The starting design is a 63-residue minibinder that rests its second and third helices against uroporphyrin-III C-methyltransferase from Alphaproteobacteria.

Target sequence: MARFPLIVARVYDPPESMVGAHLLVDRLWPRGISKARLRPDDWPKEVTPSTALRQWLHADPGRWPEFRERYEAELAANPAAVERCLDWCRKGPVTLLTAAHDRDHNHAVVLRDWLDARL

Starting binder sequence: QDNYEPLTEEELKSMTEEEKKTLKEVERGMRYLKENYPDDPDAIRRRNDIWRAFLKWLRAQRQ

Predicted structure:
């Protein structure tokens, strides 16, 4: 079965540039954006990094390589949450939305790679 | 400004209707960024990310 394009974007990117279904993959709603403006198609909070893991990385961003491994372990332990995202990916293009500032080192990039490997 | 890889002639000739529909959506998003934020390095990065995701998908179907 062919997968569709799977893209990471920031919640602050212009909504007119978004492709496909929009999944908010942050545990908390982004500050400064109303629900009427963002209008995600889904908010799969269960797929996001645990609060403890998120805080652990925030305390020391140099932990990024270990964060990736730990988040992958959380994803492996939560196949139902991963499947919720895969269901969207099988229906059409998907944009994973995050408020994270660093476009290269954030959990949405890890999730994208995890989903890509399972499609 | 864009350093993304173009489609090959074979890819252009062989596109399915689903691929053409997806390309239109991708091009709309990229065009919006180019027209409204032409000199913003972040928007250029965004256009490249969108295109790269599309190209990866298109080529995976031909493997």
């Amino acid at each position: 079965m062919a997968r569709f394009p799977l893209i990471v974007a920031r919640v602050y990117d212009p909504p007119e540039s978004m492709v496909g279904a929009h999944l908010l993959v942050d545990r908390l709603w982004p500050r400064g954006i109303s629900k009427a403006r963002l209008r995600p198609d889904d908010w799969p909070k269960e797929v996001t990094p645990s609060t403890a893991l998120r805080q652990w990385l925030h305390a020391d961003p140099g932990r990024w390589p270990e964060f990736r491994e730990r988040y992958e372990a959380e994803l492996a332990a939560n196949p139902a949450a991963v499947e919720r995202c895969l269901d969207w990916c099988r229906k059409g293009p998907v944009t994973l939305l995050t408020a994270a500032h660093d476009r290269d080192h954030n959990h949405a990039v890890v999730l994208r790679d995890w989903l890509d490997a399972r499609l | 400004q864009d350093n993304y890889e173009p489609l090959t002639e074979e890819e252009l000739k062989s596109m399915t209707e689903e691929e053409k529909k997806t390309l239109k959506e991708v091009e709309r998003g990229m065009r919006y960024l180019k027209e409204n934020y032409p000199d913003d390095p972040d928007a250029i990065r965004r256009r490249n990310d969108i295109w790269r995701a599309f190209l990866k998908w298109l080529r995976a179907q031909r493997q």

Binder helix 2 touches the target's Phe4 and Pro5 and follows its loop from Pro14 to Gly20. Helix 3 covers target Arg3 to Pro5 and the strand residue Ile7, and forms salt bridges with target Asp13, Arg103, Asp104 and Asp116. All structures and binding outcomes here are computed, not measured. Each variant is compared with its parent sequence, the best design so far.

## Variant 1

With aspartate 42 and arginine 45 both changed to tyrosine, predicted binding is weaker than in the starting design. The original pair forms salt bridges with target Arg103 and Asp104. Both tyrosines lie against target Arg103, and Tyr42 hydrogen-bonds to target Asp13, but these neutral contacts apparently cannot replace the paired charges.

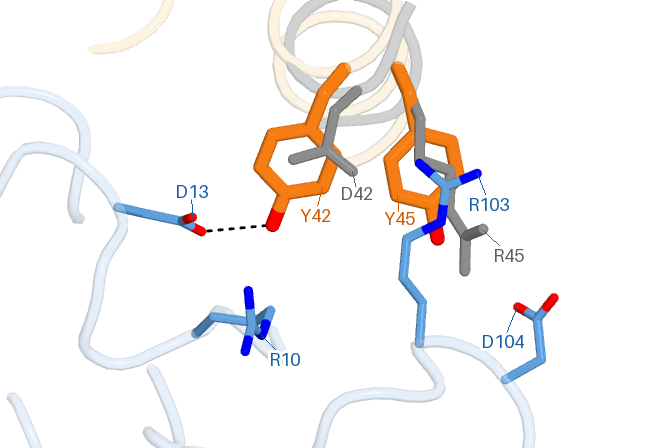
Aspartate 42 and arginine 45 to tyrosine near target Asp13, Arg103 and Asp104, with old side chains gray, new ones orange and target residues blue. Throughout, dashed lines are the polar contacts of just the one model drawn; a bond that most other predictions lack is treated as absent in the text.

## Variant 2

In silico, changing lysine 21 and glycine 29 to alanine improves affinity over the parent sequence. Position 21 makes no lasting target contact either way. Gly29 only grazes target Glu16 and Ser17, whereas Ala29 settles against that serine. The added methyl may fill a small gap and steady the helix, though neither change is tested alone. Both are carried forward.

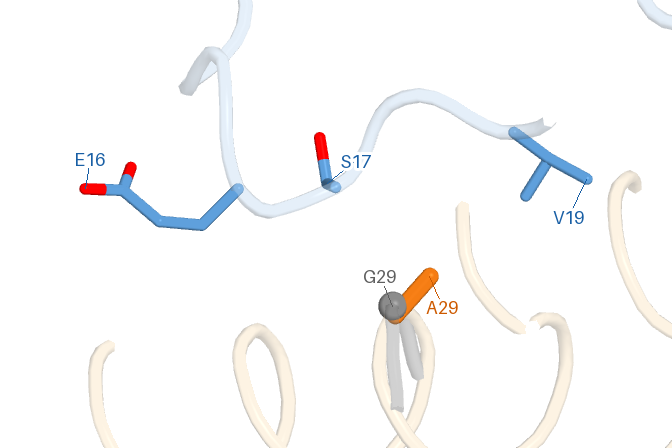
Glycine 29 to alanine, with target Glu16, Ser17 and Val19.

## Variant 3

Glutamate 25 changes to tyrosine, tyrosine 32 to lysine and alanine 53 to leucine. The predicted outcome is a steep decline in binding. In the parent sequence, Glu25 hydrogen-bonds to the backbone of target Gly20, Tyr32 lies against target Pro14 and Glu16, and Ala53 meets target Ile7. The variant cannot be placed reliably, so lost contacts and crowding are only possible explanations.

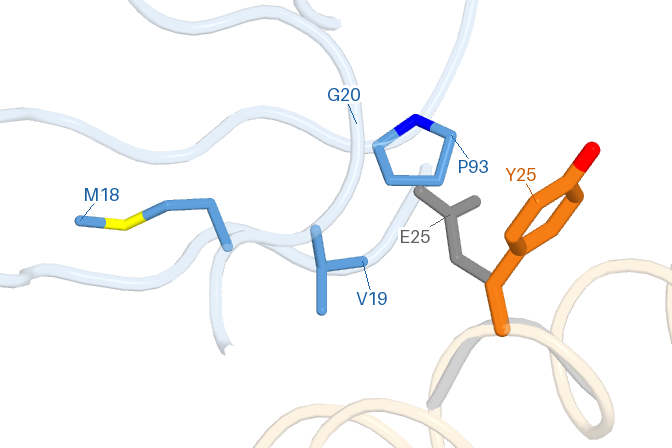
Glutamate 25 to tyrosine, overlaid on the parent's pose near target Val19 and Gly20.

## Variant 4

Glutamate 25 to aspartate, aspartate 42 to leucine and arginine 45 to asparagine, versus the parent sequence: much weaker predicted binding. No dependable pose emerges. Leucine and asparagine cannot keep the salt bridges to target Arg103 and Asp104, and the shorter Asp25 may not reach target Gly20.

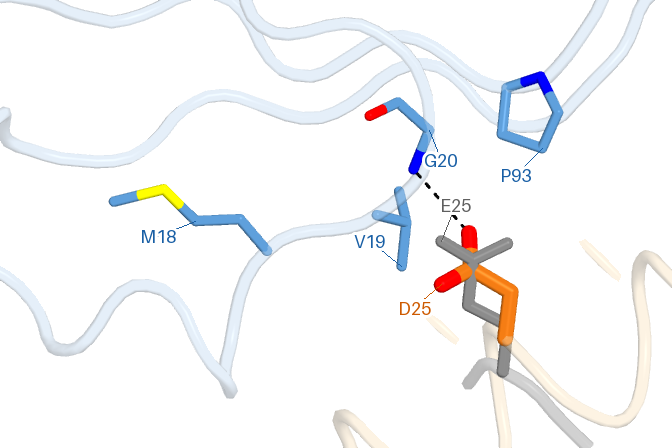
Glutamate 25 to aspartate, with target Met18, Val19 and Gly20.

## Variant 5

With alanine 29 changed to methionine and isoleucine 50 to valine, modelled binding is far weaker than in the parent sequence. The binder's placement is uncertain. Methionine may be too long for the space beside target Ser17, while valine, a carbon smaller than isoleucine, may loosen the hydrophobic contact with target Ile7.

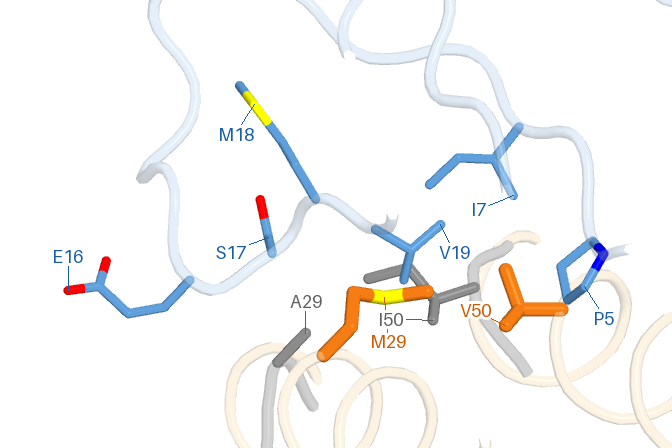
Alanine 29 to methionine and isoleucine 50 to valine, with target Ile7 and Ser17.

## Variant 6

Computed affinity falls sharply when arginine 28 changes to alanine and leucine 33 to glutamate. Arg28 donates hydrogen bonds to the backbone of target Glu16 and Met18, which alanine's side chain cannot do. Glutamate puts a charge where Leu33 meets target Pro14 and Ser17. Either could be costly, but there is no trustworthy pose to inspect.

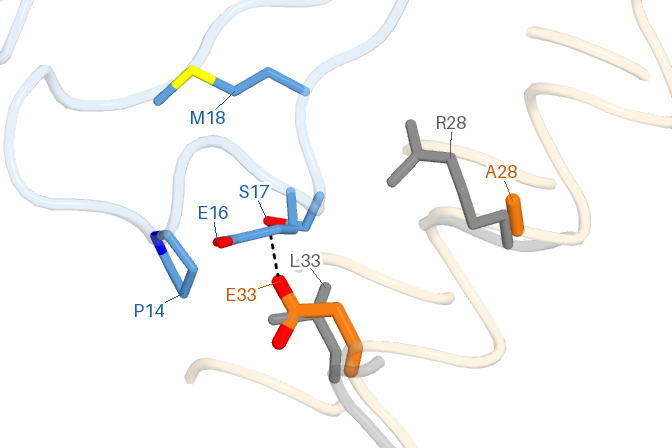
Arginine 28 to alanine and leucine 33 to glutamate, with target Pro14, Glu16, Ser17 and Met18.

## Variant 7

Arginines 45 and 46 change to lysine, and tryptophan 57 to leucine. The result is a large predicted decline. The lysines keep the salt bridges to target Asp104 and Asp13, but lose the arginines' packing against target Arg103 and Asp13 and a hydrogen bond to the backbone of target Ser17. Leu57 still covers target Arg3 to Pro5, without tryptophan's hydrogen bond. Elsewhere, binder Tyr32 loses its hydrogen bond to target Glu16. These small losses may add up, even with every charge preserved.

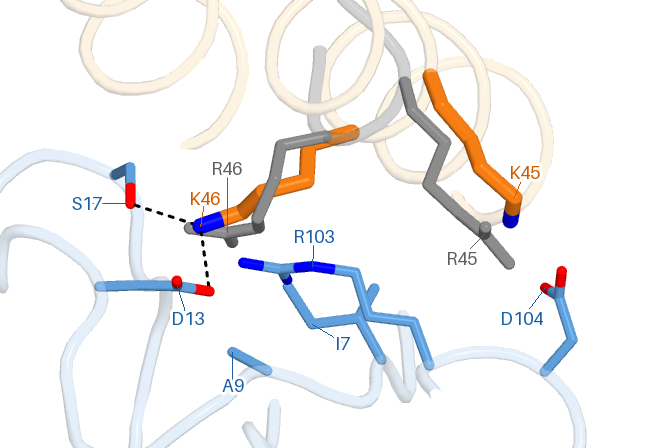
Arginines 45 and 46 to lysine, with target Asp13, Ser17, Arg103 and Asp104.

## Variant 8

Arginine 28 to isoleucine, alanine 53 to methionine and lysine 56 to asparagine, against the parent sequence: far weaker in the prediction. The bound arrangement is unresolved. The changes remove Arg28's hydrogen-bonding group and the charge that pairs with target Asp116, and methionine may crowd target Ile7.

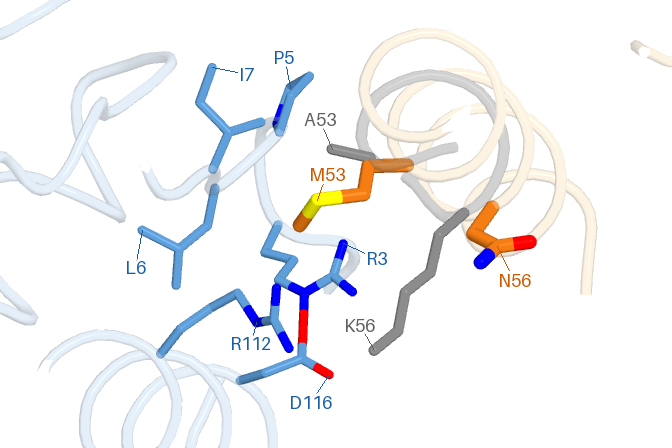
Alanine 53 to methionine and lysine 56 to asparagine, with target Pro5, Ile7 and Asp116.

## Variant 9

With glutamate 18 changed to phenylalanine and tyrosine 32 to lysine, binding is expected to be much weaker than in the parent sequence. Glu18 rests against target Phe4, a plausible partner for an aromatic ring, yet no convincing complex results. Losing the tyrosine ring over target Pro14 may matter, as aromatic faces pack well against proline.

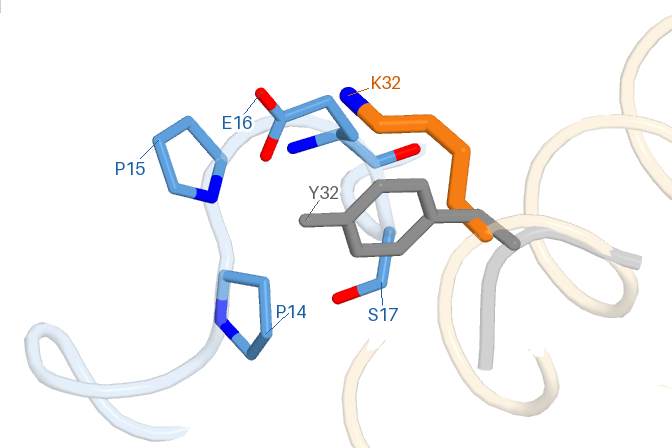
Tyrosine 32 to lysine, overlaid on the parent's pose near target Pro14 and Glu16.

## Variant 10

In silico, changing glutamate 18 to threonine and alanine 29 to tyrosine greatly lowers affinity. The pose is again unreliable. As with methionine earlier, a bulky residue at 29 could push the helix away from target Ser17, though the shorter Thr18 might also lose touch with target Phe4.

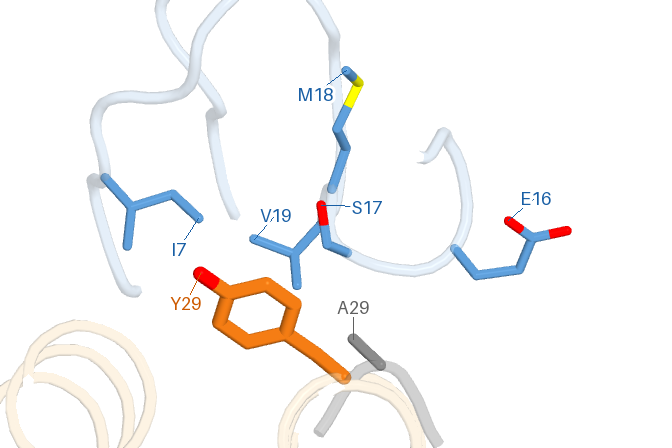
Alanine 29 to tyrosine, with target Glu16, Ser17 and Val19.

## Variant 11

Glutamate 18 changes to leucine, and tyrosine 32 and arginine 46 to lysine. The computed outcome is a severe decline, with no well-defined pose. Lys32 has now fared badly alongside different companions, which suggests, without proving, that tyrosine's contacts with target Pro14 and Glu16 matter.

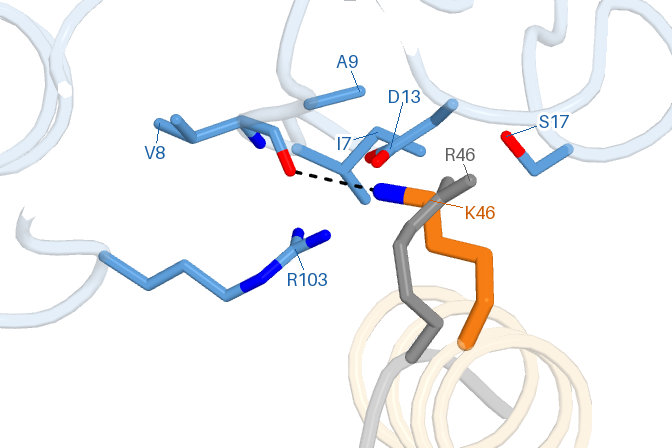
Arginine 46 to lysine, with target Asp13, Ser17 and Arg103.

## Variant 12

Tyrosine 32 to glutamine, arginine 46 to methionine and phenylalanine 54 to tyrosine, versus the parent sequence: much weaker modelled binding. Position 32 again loses its ring, methionine cannot form a salt bridge with target Asp13, and a hydroxyl appears where Phe54 only brushes target Pro5. With the placement in doubt, the cause stays open.

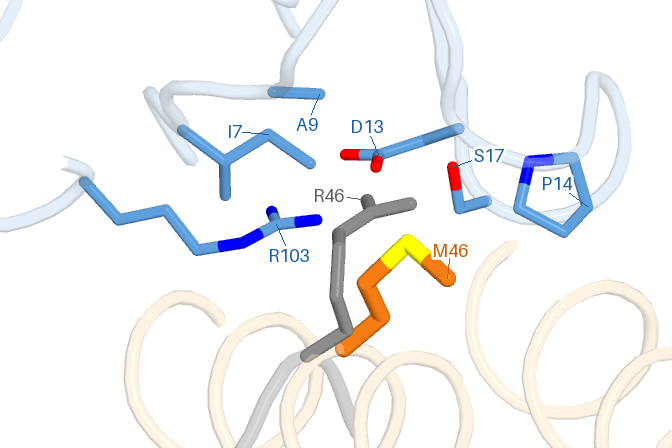
Arginine 46 to methionine, with target Asp13, Ser17 and Arg103.

## Variant 13

With tyrosine 37 changed to leucine, aspartate 42 to asparagine and isoleucine 50 to serine, predicted binding is far weaker than in the parent sequence. No clear binding mode appears. Small, polar serine probably suits target Ile7 poorly, while the other changes remove a ring beside target Pro14 and the charge facing target Arg103.

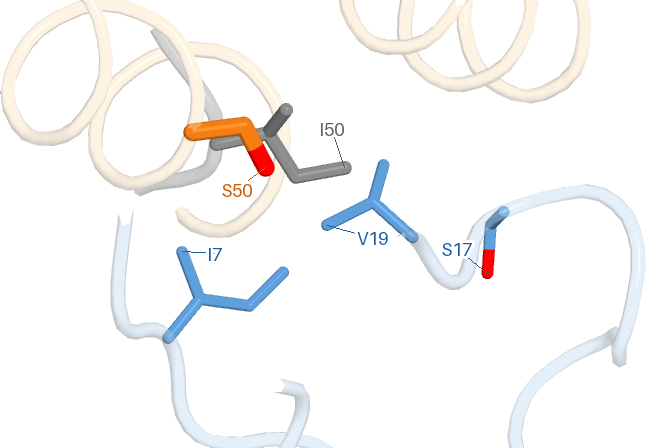
Isoleucine 50 to serine, with target Ile7, Ser17 and Val19.

## Variant 14

Changing asparagine 48 to lysine, aspartate 49 to glutamate and tryptophan 57 to tyrosine improves computed affinity over the parent sequence. Asp49 has no stable target partner, but Glu49, one methylene longer, forms a salt bridge with target Arg112. Tyr57 still covers target Arg3 to Pro5, although the hydrogen bond to that arginine's backbone goes. Position 48 holds no steady contact either way.

Elsewhere, binder Ala53 and Gln61 gain contacts with target Pro5 and Ala2 respectively, while binder Leu33 leaves target Pro14. The new salt bridge plausibly helps, but its share is not isolated. All three changes are carried forward.

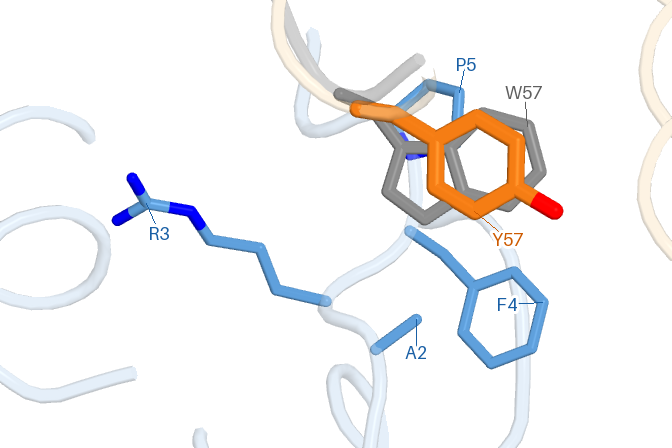
Tryptophan 57 to tyrosine, with target Ala2, Arg3, Phe4 and Pro5.

## Variant 15

Glutamate 49 changes to arginine and phenylalanine 54 to aspartate. The predicted outcome is a large decline from the new parent sequence, without a credible pose. Arg49 would face a like charge in target Arg112. Phe54 has little target contact, so aspartate there may instead disturb the binder's own hydrophobic packing.

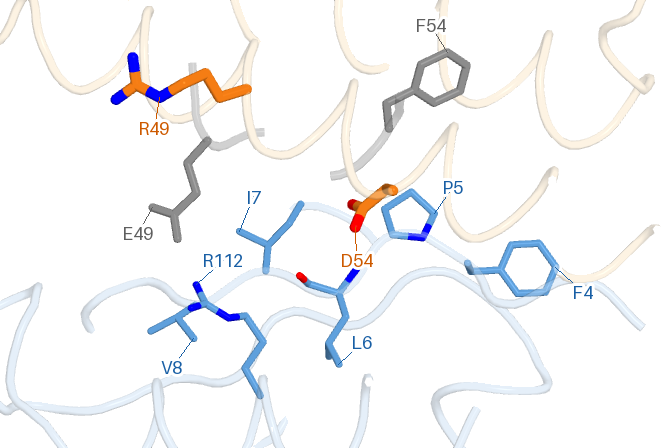
Glutamate 49 to arginine and phenylalanine 54 to aspartate, overlaid on the parent's pose near target Pro5 and Arg112.

## Variant 16

Arginine 46 to glutamine and glutamate 49 to aspartate, versus the parent sequence: about equivalent in predicted binding. The salt bridges to target Asp13 and Arg112 disappear, as do Arg46's hydrogen bonds to target Ser17. In exchange, Gln46 hydrogen-bonds to the backbone of target Val8 and puts no positive charge beside target Arg103, and binder Leu33 regains target Pro14. These effects may cancel. The parent sequence is kept.

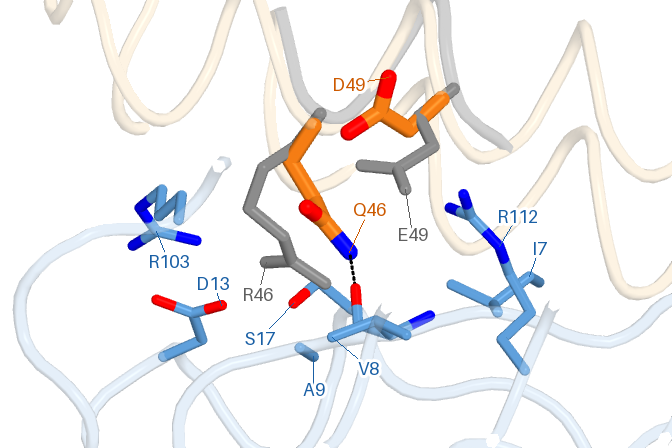
Arginine 46 to glutamine and glutamate 49 to aspartate, with target Val8, Asp13, Arg103 and Arg112.

## The final design

The best design is variant 14, carrying Ala21, Ala29, Lys48, Glu49 and Tyr57. Its predicted binding is far better than the starting design's, and its interface is modelled with confidence.

Final binder sequence: QDNYEPLTEEELKSMTEEEKATLKEVERAMRYLKENYPDDPDAIRRRKEIWRAFLKYLRAQRQ

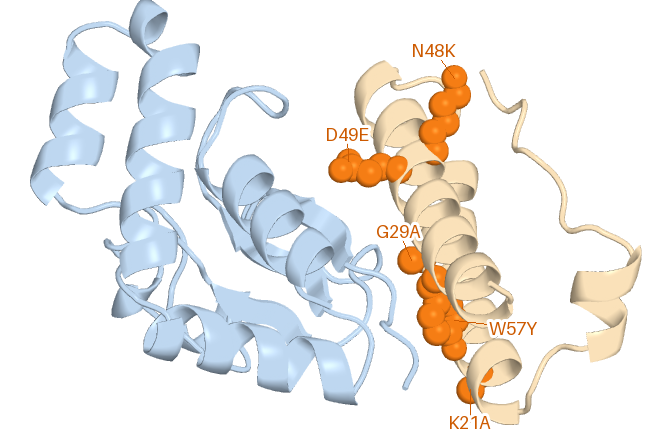
The final complex, with the target pale blue, the binder pale orange and side chains that differ from the start as orange spheres.

Because every variant combines changes, the preferences of individual positions are inferences. Along helix 2, the predictions favor a small alanine at 29 against target Ser17, tyrosine at 32 over target Pro14 and Glu16, and nonpolar leucine at 33. Glu25 and Arg28 supply long polar side chains that reach the backbone of this target loop.

Along helix 3, they favor isoleucine at 50 and alanine at 53 against target Ile7, and an aromatic residue at 57 over target Arg3 to Pro5. Complementary charges surround this patch: binder Asp42, Arg45, Glu49 and Lys56 pair with target Arg103, Asp104, Arg112 and Asp116, respectively. Not every salt bridge appears essential, since Gln46 together with Asp49 does about as well.

The predictions argue against bulk at 29 or 53, a smaller residue at 50, losing the ring at 32, acidic residues at 33 or 54, and neutralizing positions 42 and 45.